# Side-chain swaps in a nanobody against a YubB ferredoxin-like protein

The target was a YubB ferredoxin-like domain-containing protein from Caulobacteraceae.

Target sequence: MGNRVSASIVIGGQAPAELVDALCQAIEDERLGPDWGDSFETRDELVAYLRAGIDGVDLYGTEVNAGEFETLQAFCVEHGLAYRLTYDGYGGEWGPATRLHHADGTEETCSLDRDGGDACVCRDDLARLGFASIRELRAYLERFDCFRPGPLVIAEAASASD

Starting nanobody, numbered sequentially along the chain: QVQLVESGGGLVQAGGSLRLSCAVSGRTPSIKAIGWFRQAPGKEREFVATIGRSGRFKLYADSVKGRFTISRDTAKNMVFLQMNSLKIEDTALYYCAVTRSPNIKRYPKPEVYNYWGQGTQVTVSS

All structures and effects on binding described here are computed predictions, and none was measured.

## P102→W

With P102→W on the binder, predicted affinity fell sharply relative to the starting design, which remained the current lead. The CDR3 proline had rested against the target's T86, Y87 and D88. The tryptophan variant had no reliable docked position, so its contacts could not be read. An indole was probably too bulky for a spot where a compact ring lay close to the target's surface.

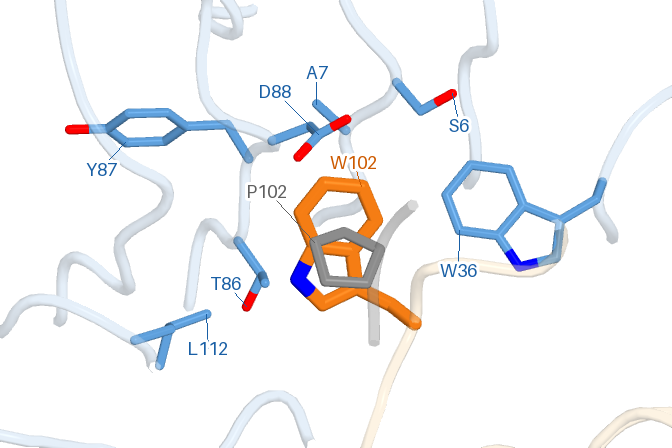
P102→W near target W36, T86, Y87 and D88, with the old side chain gray, the new one orange and target residues blue. In every panel, a dashed line is a polar contact in that particular model; the text counts only contacts that most of the models share.

## S54→Y/R106→N

For the S54→Y/R106→N variant, we'd expect much weaker binding than the current lead's. In CDR2, S54 had sat against target D35 and hydrogen-bonded to it through both backbone and side chain. In CDR3, R106 had formed a salt bridge with target D115, despite the like charge of target R114 nearby. Tyrosine puts its hydroxyl much farther out than serine, and asparagine has no charge, so either swap could explain why no convincing complex formed.

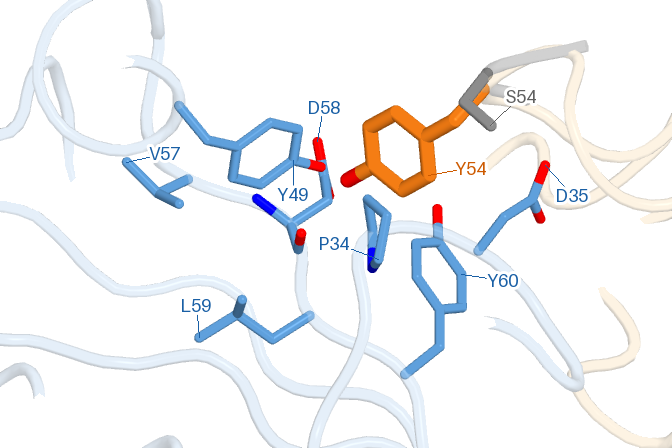
S54→Y near target P34, D35 and Y60, with the variant laid onto the earlier design's pose.

## R53→E/G55→R

When R53→E/G55→R was introduced, the modelled complex was far weaker, and its geometry was uncertain. Binder R53 had paired with target D58, while its CDR2 neighbor G55 only grazed target D35. Glutamate would turn the attraction to D58 into repulsion, and arginine in place of glycine might crowd the loop or strain its turn. The two effects could not be separated.

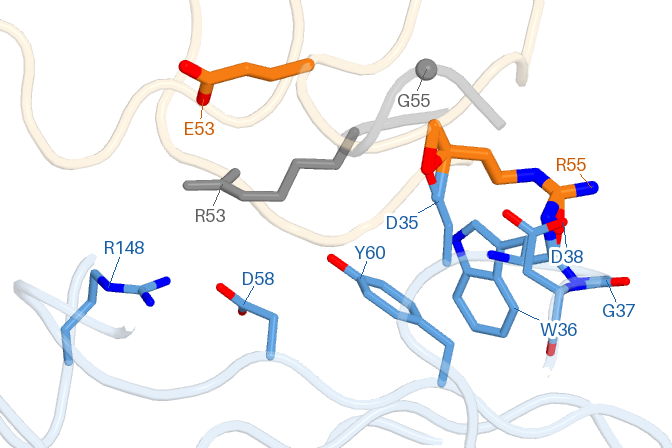
R53→E/G55→R near target D35, D38, D58 and R148.

## G52→R

Placing G52→R on the binder decreased predicted affinity relative to the current lead. This CDR2 glycine had made only glancing contact with target D35. An arginine near an aspartate might look attractive, but the variant did not settle into a dependable binding mode. There may simply have been no room for a long side chain at the base of the loop.

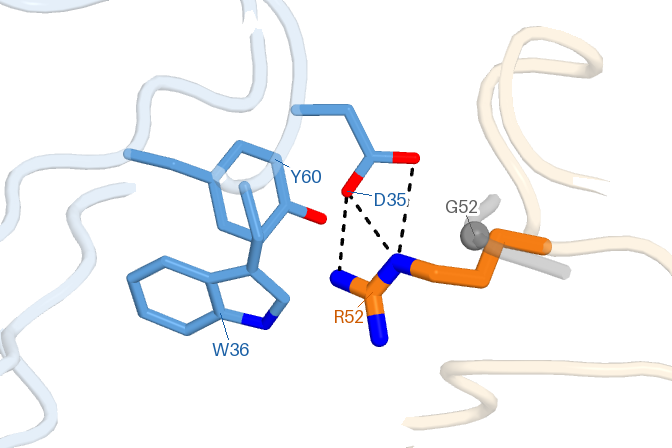
G52→R near target D35, W36 and Y60.

## Y107→S

The Y107→S variant was expected to bind much less tightly than the current lead. Binder Y107, in CDR3, had hydrogen-bonded to target W36, and after the swap the nanobody could not be placed with confidence. Serine keeps a hydroxyl but is unlikely to reach the same partner. The starting interface, at least, seemed unable to spare the tyrosine.

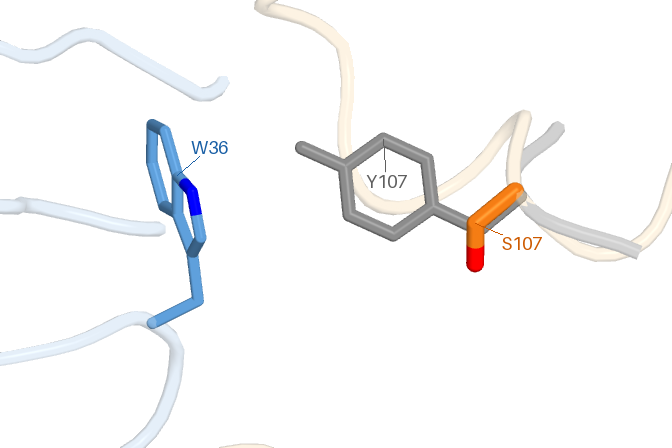
Y107→S beside target W36.

## R100→Y

Introducing R100→Y gave a weaker predicted complex. From CDR3, R100 had formed salt bridges with target D118 and D145 and also lain against D145. No trustworthy arrangement emerged with tyrosine. A neutral ring is a poor substitute for a positive charge between carboxylates, which probably accounted for the decline.

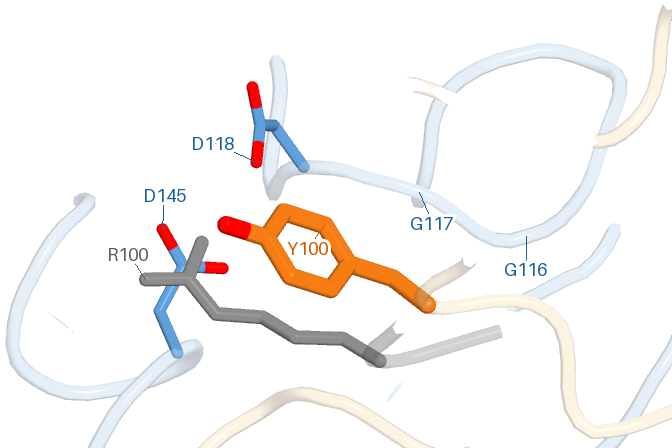
R100→Y near target G116, G117, D118 and D145.

## P29→A/S54→T

With P29→A/S54→T on the binder, computed affinity dropped far below the current lead's, and the docking became unreliable. P29 in CDR1 had nestled against target C146 and R148, with a backbone hydrogen bond to R148. Alanine offers less surface and a more flexible backbone. At binder position 54, threonine keeps the hydroxyl that bonded to target D35, but its added methyl might disturb that close fit. Both swaps were modest, and either could have been responsible.

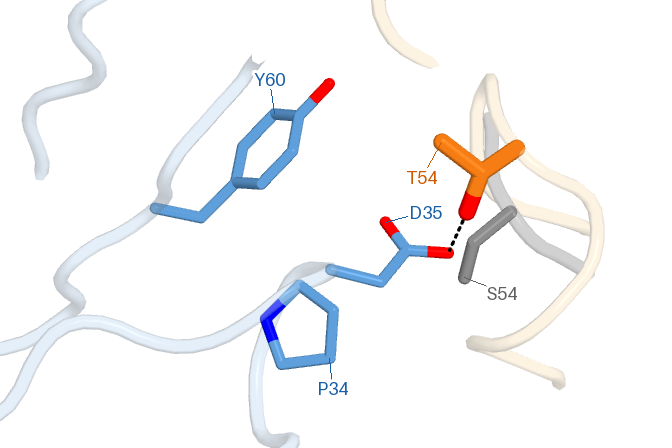
S54→T near target P34, D35 and Y60.

## R56→G

For the R56→G variant, we'd expect binding to be far weaker than the current lead's. This CDR2 arginine had leaned on target P34 and D38, formed salt bridges with D38 and E45, and hydrogen-bonded to D35 through its backbone. The glycine variant had no well-defined place on the target. Losing both the charge and the packing at such an acidic patch was the likely cause.

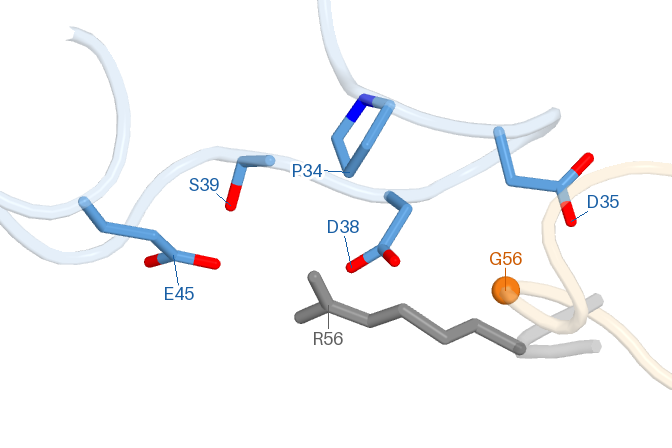
R56→G near target P34, D35, D38 and E45, with the variant laid onto the earlier design's pose.

## N103→D

When N103→D was introduced, the modelled complex was weaker, with no clear orientation for the nanobody. Binder N103 in CDR3 had touched target D88 and hydrogen-bonded to it. Aspartate has almost the same shape, but it replaces a hydrogen-bond donor with a negative charge, which D88 would presumably repel.

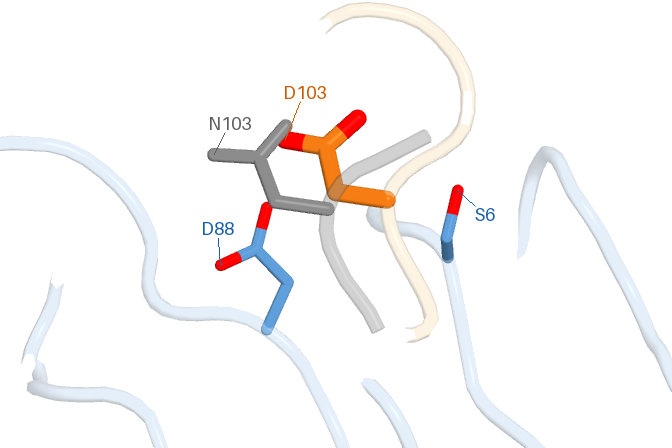
N103→D near target S6 and D88, with the variant laid onto the earlier design's pose.

## R56→H/Y107→M

The binder carrying R56→H/Y107→M showed a large decrease in predicted affinity, and its contacts could not be assigned. Histidine is shorter than arginine and mostly neutral, so it would struggle to keep the salt bridges to target D38 and E45. Methionine lacks the hydroxyl that tyrosine offered target W36. The result agreed with the earlier single swaps at these positions, though it did not reveal each one's share. The starting design was still the current lead.

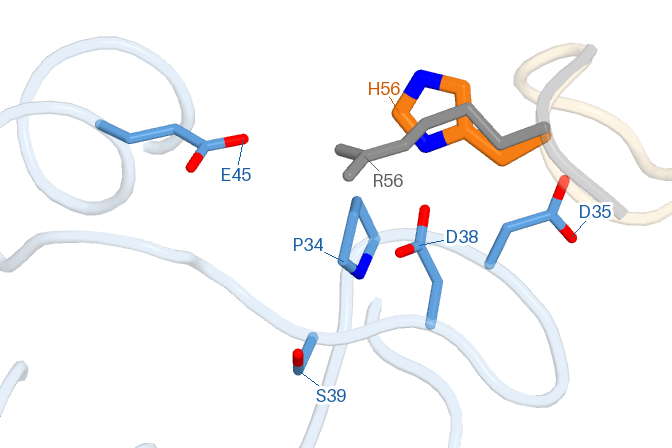
R56→H near target P34, D35, D38 and E45.

## P102→V/N114→H

The P102→V/N114→H variant was expected to bind much more strongly than the current lead, and it took over that role. Binder V102 kept the proline's contacts with target T86, Y87 and D88 and also reached W36. Later in CDR3, H114 retained the asparagine's hydrogen bonds to target D118 and the G116 backbone, and added one to D113.

The rest of the loop adjusted too. Binder R100 and S101 formed backbone-to-backbone hydrogen bonds with target G116, and R100 settled against G117. Meanwhile R100 gave up its salt bridge to target D145, and binder V112 lost contact with target D115. A better-seated CDR3 plausibly explained the gain, but neither swap was tested alone.

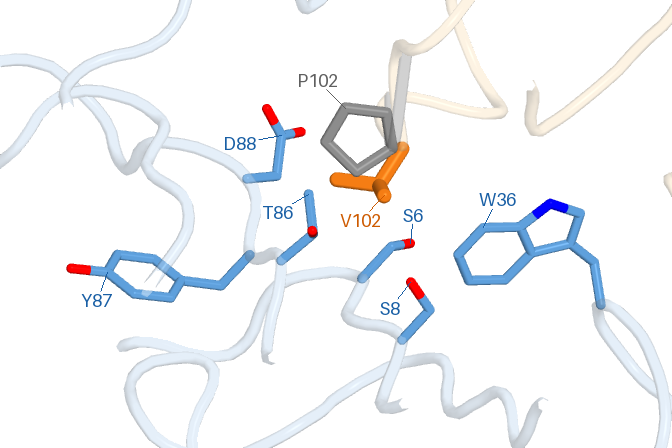
P102→V near target W36, T86, Y87 and D88.

## S30→N

Adding S30→N to the new lead made the predicted complex tighter, and this swap was carried forward too. The CDR1 serine had hydrogen-bonded to the backbone of target D145. Asparagine kept that bond, added others to target R148 and the F147 backbone, and packed against R84. Its longer amide, able both to donate and to accept, seemed well suited to this polar site.

Elsewhere, binder S101 gained a hydrogen bond to the target's D115 backbone and V112 returned to D115. The losses included the backbone bond from binder P29 to target R148 and the packing of binder R56 on target P34.

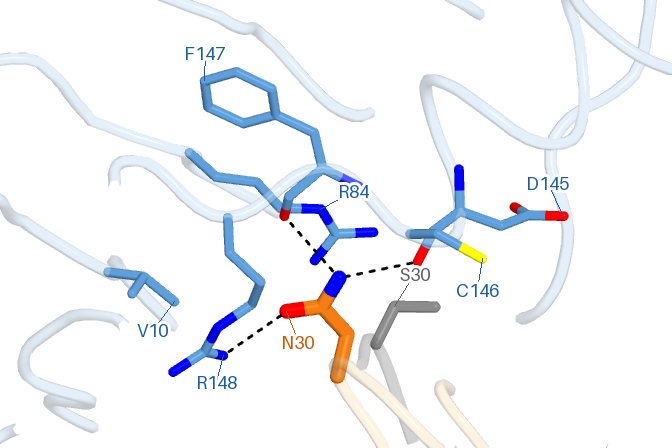
S30→N near target R84, D145, F147 and R148.

## N30→T/N103→F

With N30→T/N103→F on the binder, predicted affinity decreased relative to the current lead. T30 held no lasting contact with the target, giving up the asparagine's whole network, and binder P29 slipped off target C146. F103 kept its contact with target D88 and spread onto P96, R114, D115 and G117. The broader CDR3 footprint may have been outweighed by the loosened CDR1, although the phenylalanine's own effect remained unknown.

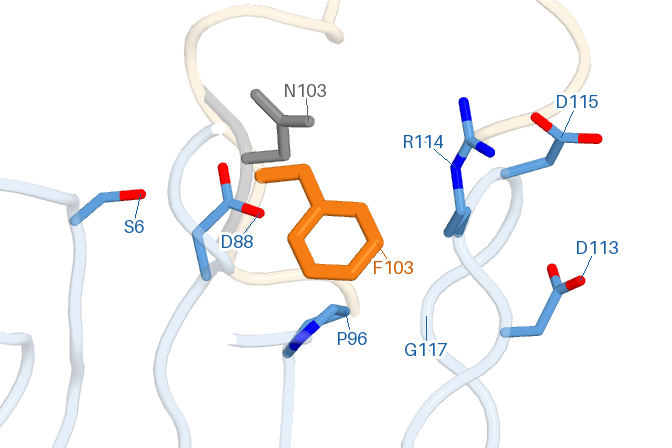
N103→F near target D88, P96, R114, D115 and G117.

## K32→L/Y107→S

For the K32→L/Y107→S variant, we'd expect binding about on par with the current lead's, and the swaps were not kept. Binder K32 in CDR1 had lain against target S8, W36 and Y60, close to the like charge of R84. Leucine removed that charge but only brushed the same surface. S107 lost the hydrogen bond to target W36 and found no stable replacement.

Y107→S alone had been very costly in the starting design. Perhaps the revised interface depended less on the tyrosine, or relief of the repulsion at position 32 compensated. The contacts did not settle the matter.

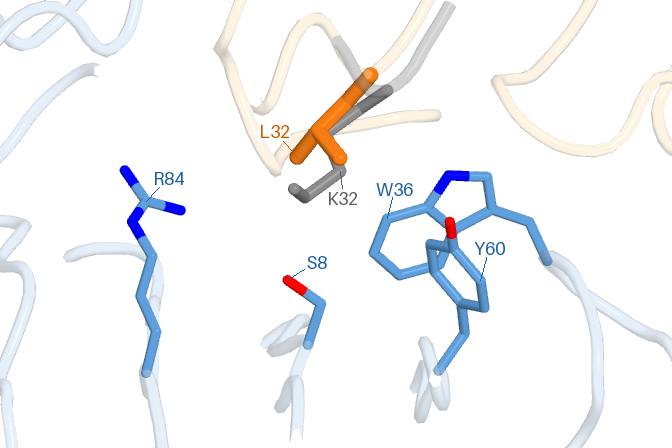
K32→L near target S8, W36, Y60 and R84.

## N30→K/R53→M

When N30→K/R53→M was introduced, the modelled complex was weaker. Binder K30 formed a salt bridge with target D145 but lost the asparagine's contacts with R84, F147 and R148. M53 made a backbone hydrogen bond to target D35 but could not keep the salt bridge to D58. Binder R100 also let go of D145, possibly displaced by the lysine. The new ion pair apparently did not repay these combined losses.

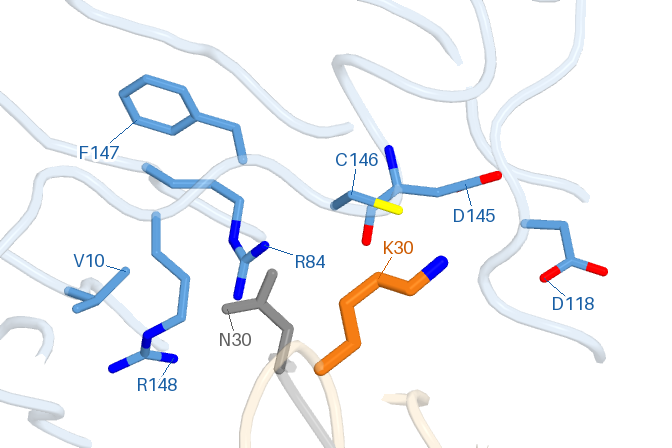
N30→K near target R84, D145, F147 and R148.

## R53→S/R106→M

Putting R53→S/R106→M on the binder lowered computed affinity far below the current lead's and left no credible docked structure. The arginines had paired with target D58 and D115, respectively, and neither serine nor methionine can form a salt bridge. Removing charge from CDR2 and CDR3 together probably cost too much on this acidic surface, though the contribution of each was unresolved.

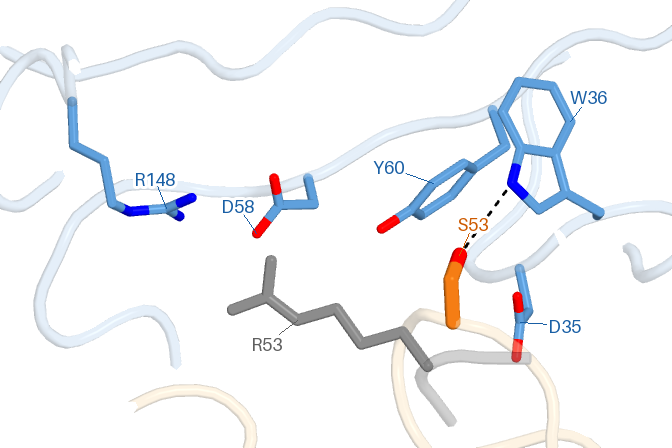
R53→S near target D35, D58 and R148.

## P29→V/N30→D

The P29→V/N30→D variant was expected to bind more weakly than the current lead. Binder V29 only skimmed target C146, whereas proline had packed on both C146 and R148. D30 stayed against target R84 and gained salt bridges with R84 and R148. However, it came near the like charge of D58 and lost the hydrogen bonds to the D145 and F147 backbone. A carboxylate cannot donate to backbone carbonyls as an amide can, which may have mattered alongside the poorer packing at position 29.

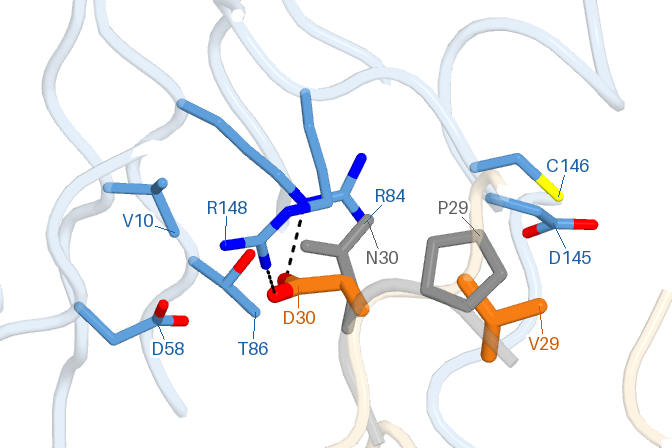
P29→V/N30→D near target D58, R84, D145, C146 and R148.

## What the predictions favor at this target

The best design carried S30→N/P102→V/N114→H. It had a confidently modelled interface and was predicted to bind far better than the starting nanobody.

Final sequence: QVQLVESGGGLVQAGGSLRLSCAVSGRTPNIKAIGWFRQAPGKEREFVATIGRSGRFKLYADSVKGRFTISRDTAKNMVFLQMNSLKIEDTALYYCAVTRSVNIKRYPKPEVYHYWGQGTQVTVSS

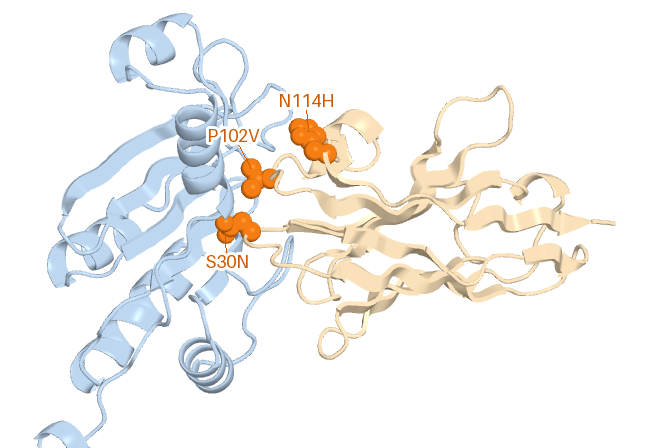
The final complex, with the target pale blue, the binder pale orange and side chains that differ from the start as orange spheres.

The predictions favored positive charge facing the target's acidic patches. Single swaps supported binder R56 at target D38 and E45, and binder R100 at target D118 and D145. Binder R53 at target D58 and R106 at target D115 also looked worth keeping, though they were changed only in pairs.

Between these anchors, the models preferred compact side chains and well-matched hydrogen bonds. Binder N30 offered a neutral amide to target R148 and the D145 and F147 backbone, with P29 packed alongside. Small residues at binder positions 52, 54 and 55 appeared to suit the approach to target D35. In CDR3, the favored combination was V102 against target W36 and T86 to D88, with H114 bonding to target D113 and D118. Binder Y107 at target W36 mattered at the start, but could later be exchanged together with K32.

The changes to avoid, on these predictions, were bulky residues at binder positions 52 and 102, negative charge facing target D88 or D58, and removal of the anchoring arginines. Variants that traded the hydrogen bonds of binder N30 for salt bridges also fared worse, though each carried a second swap.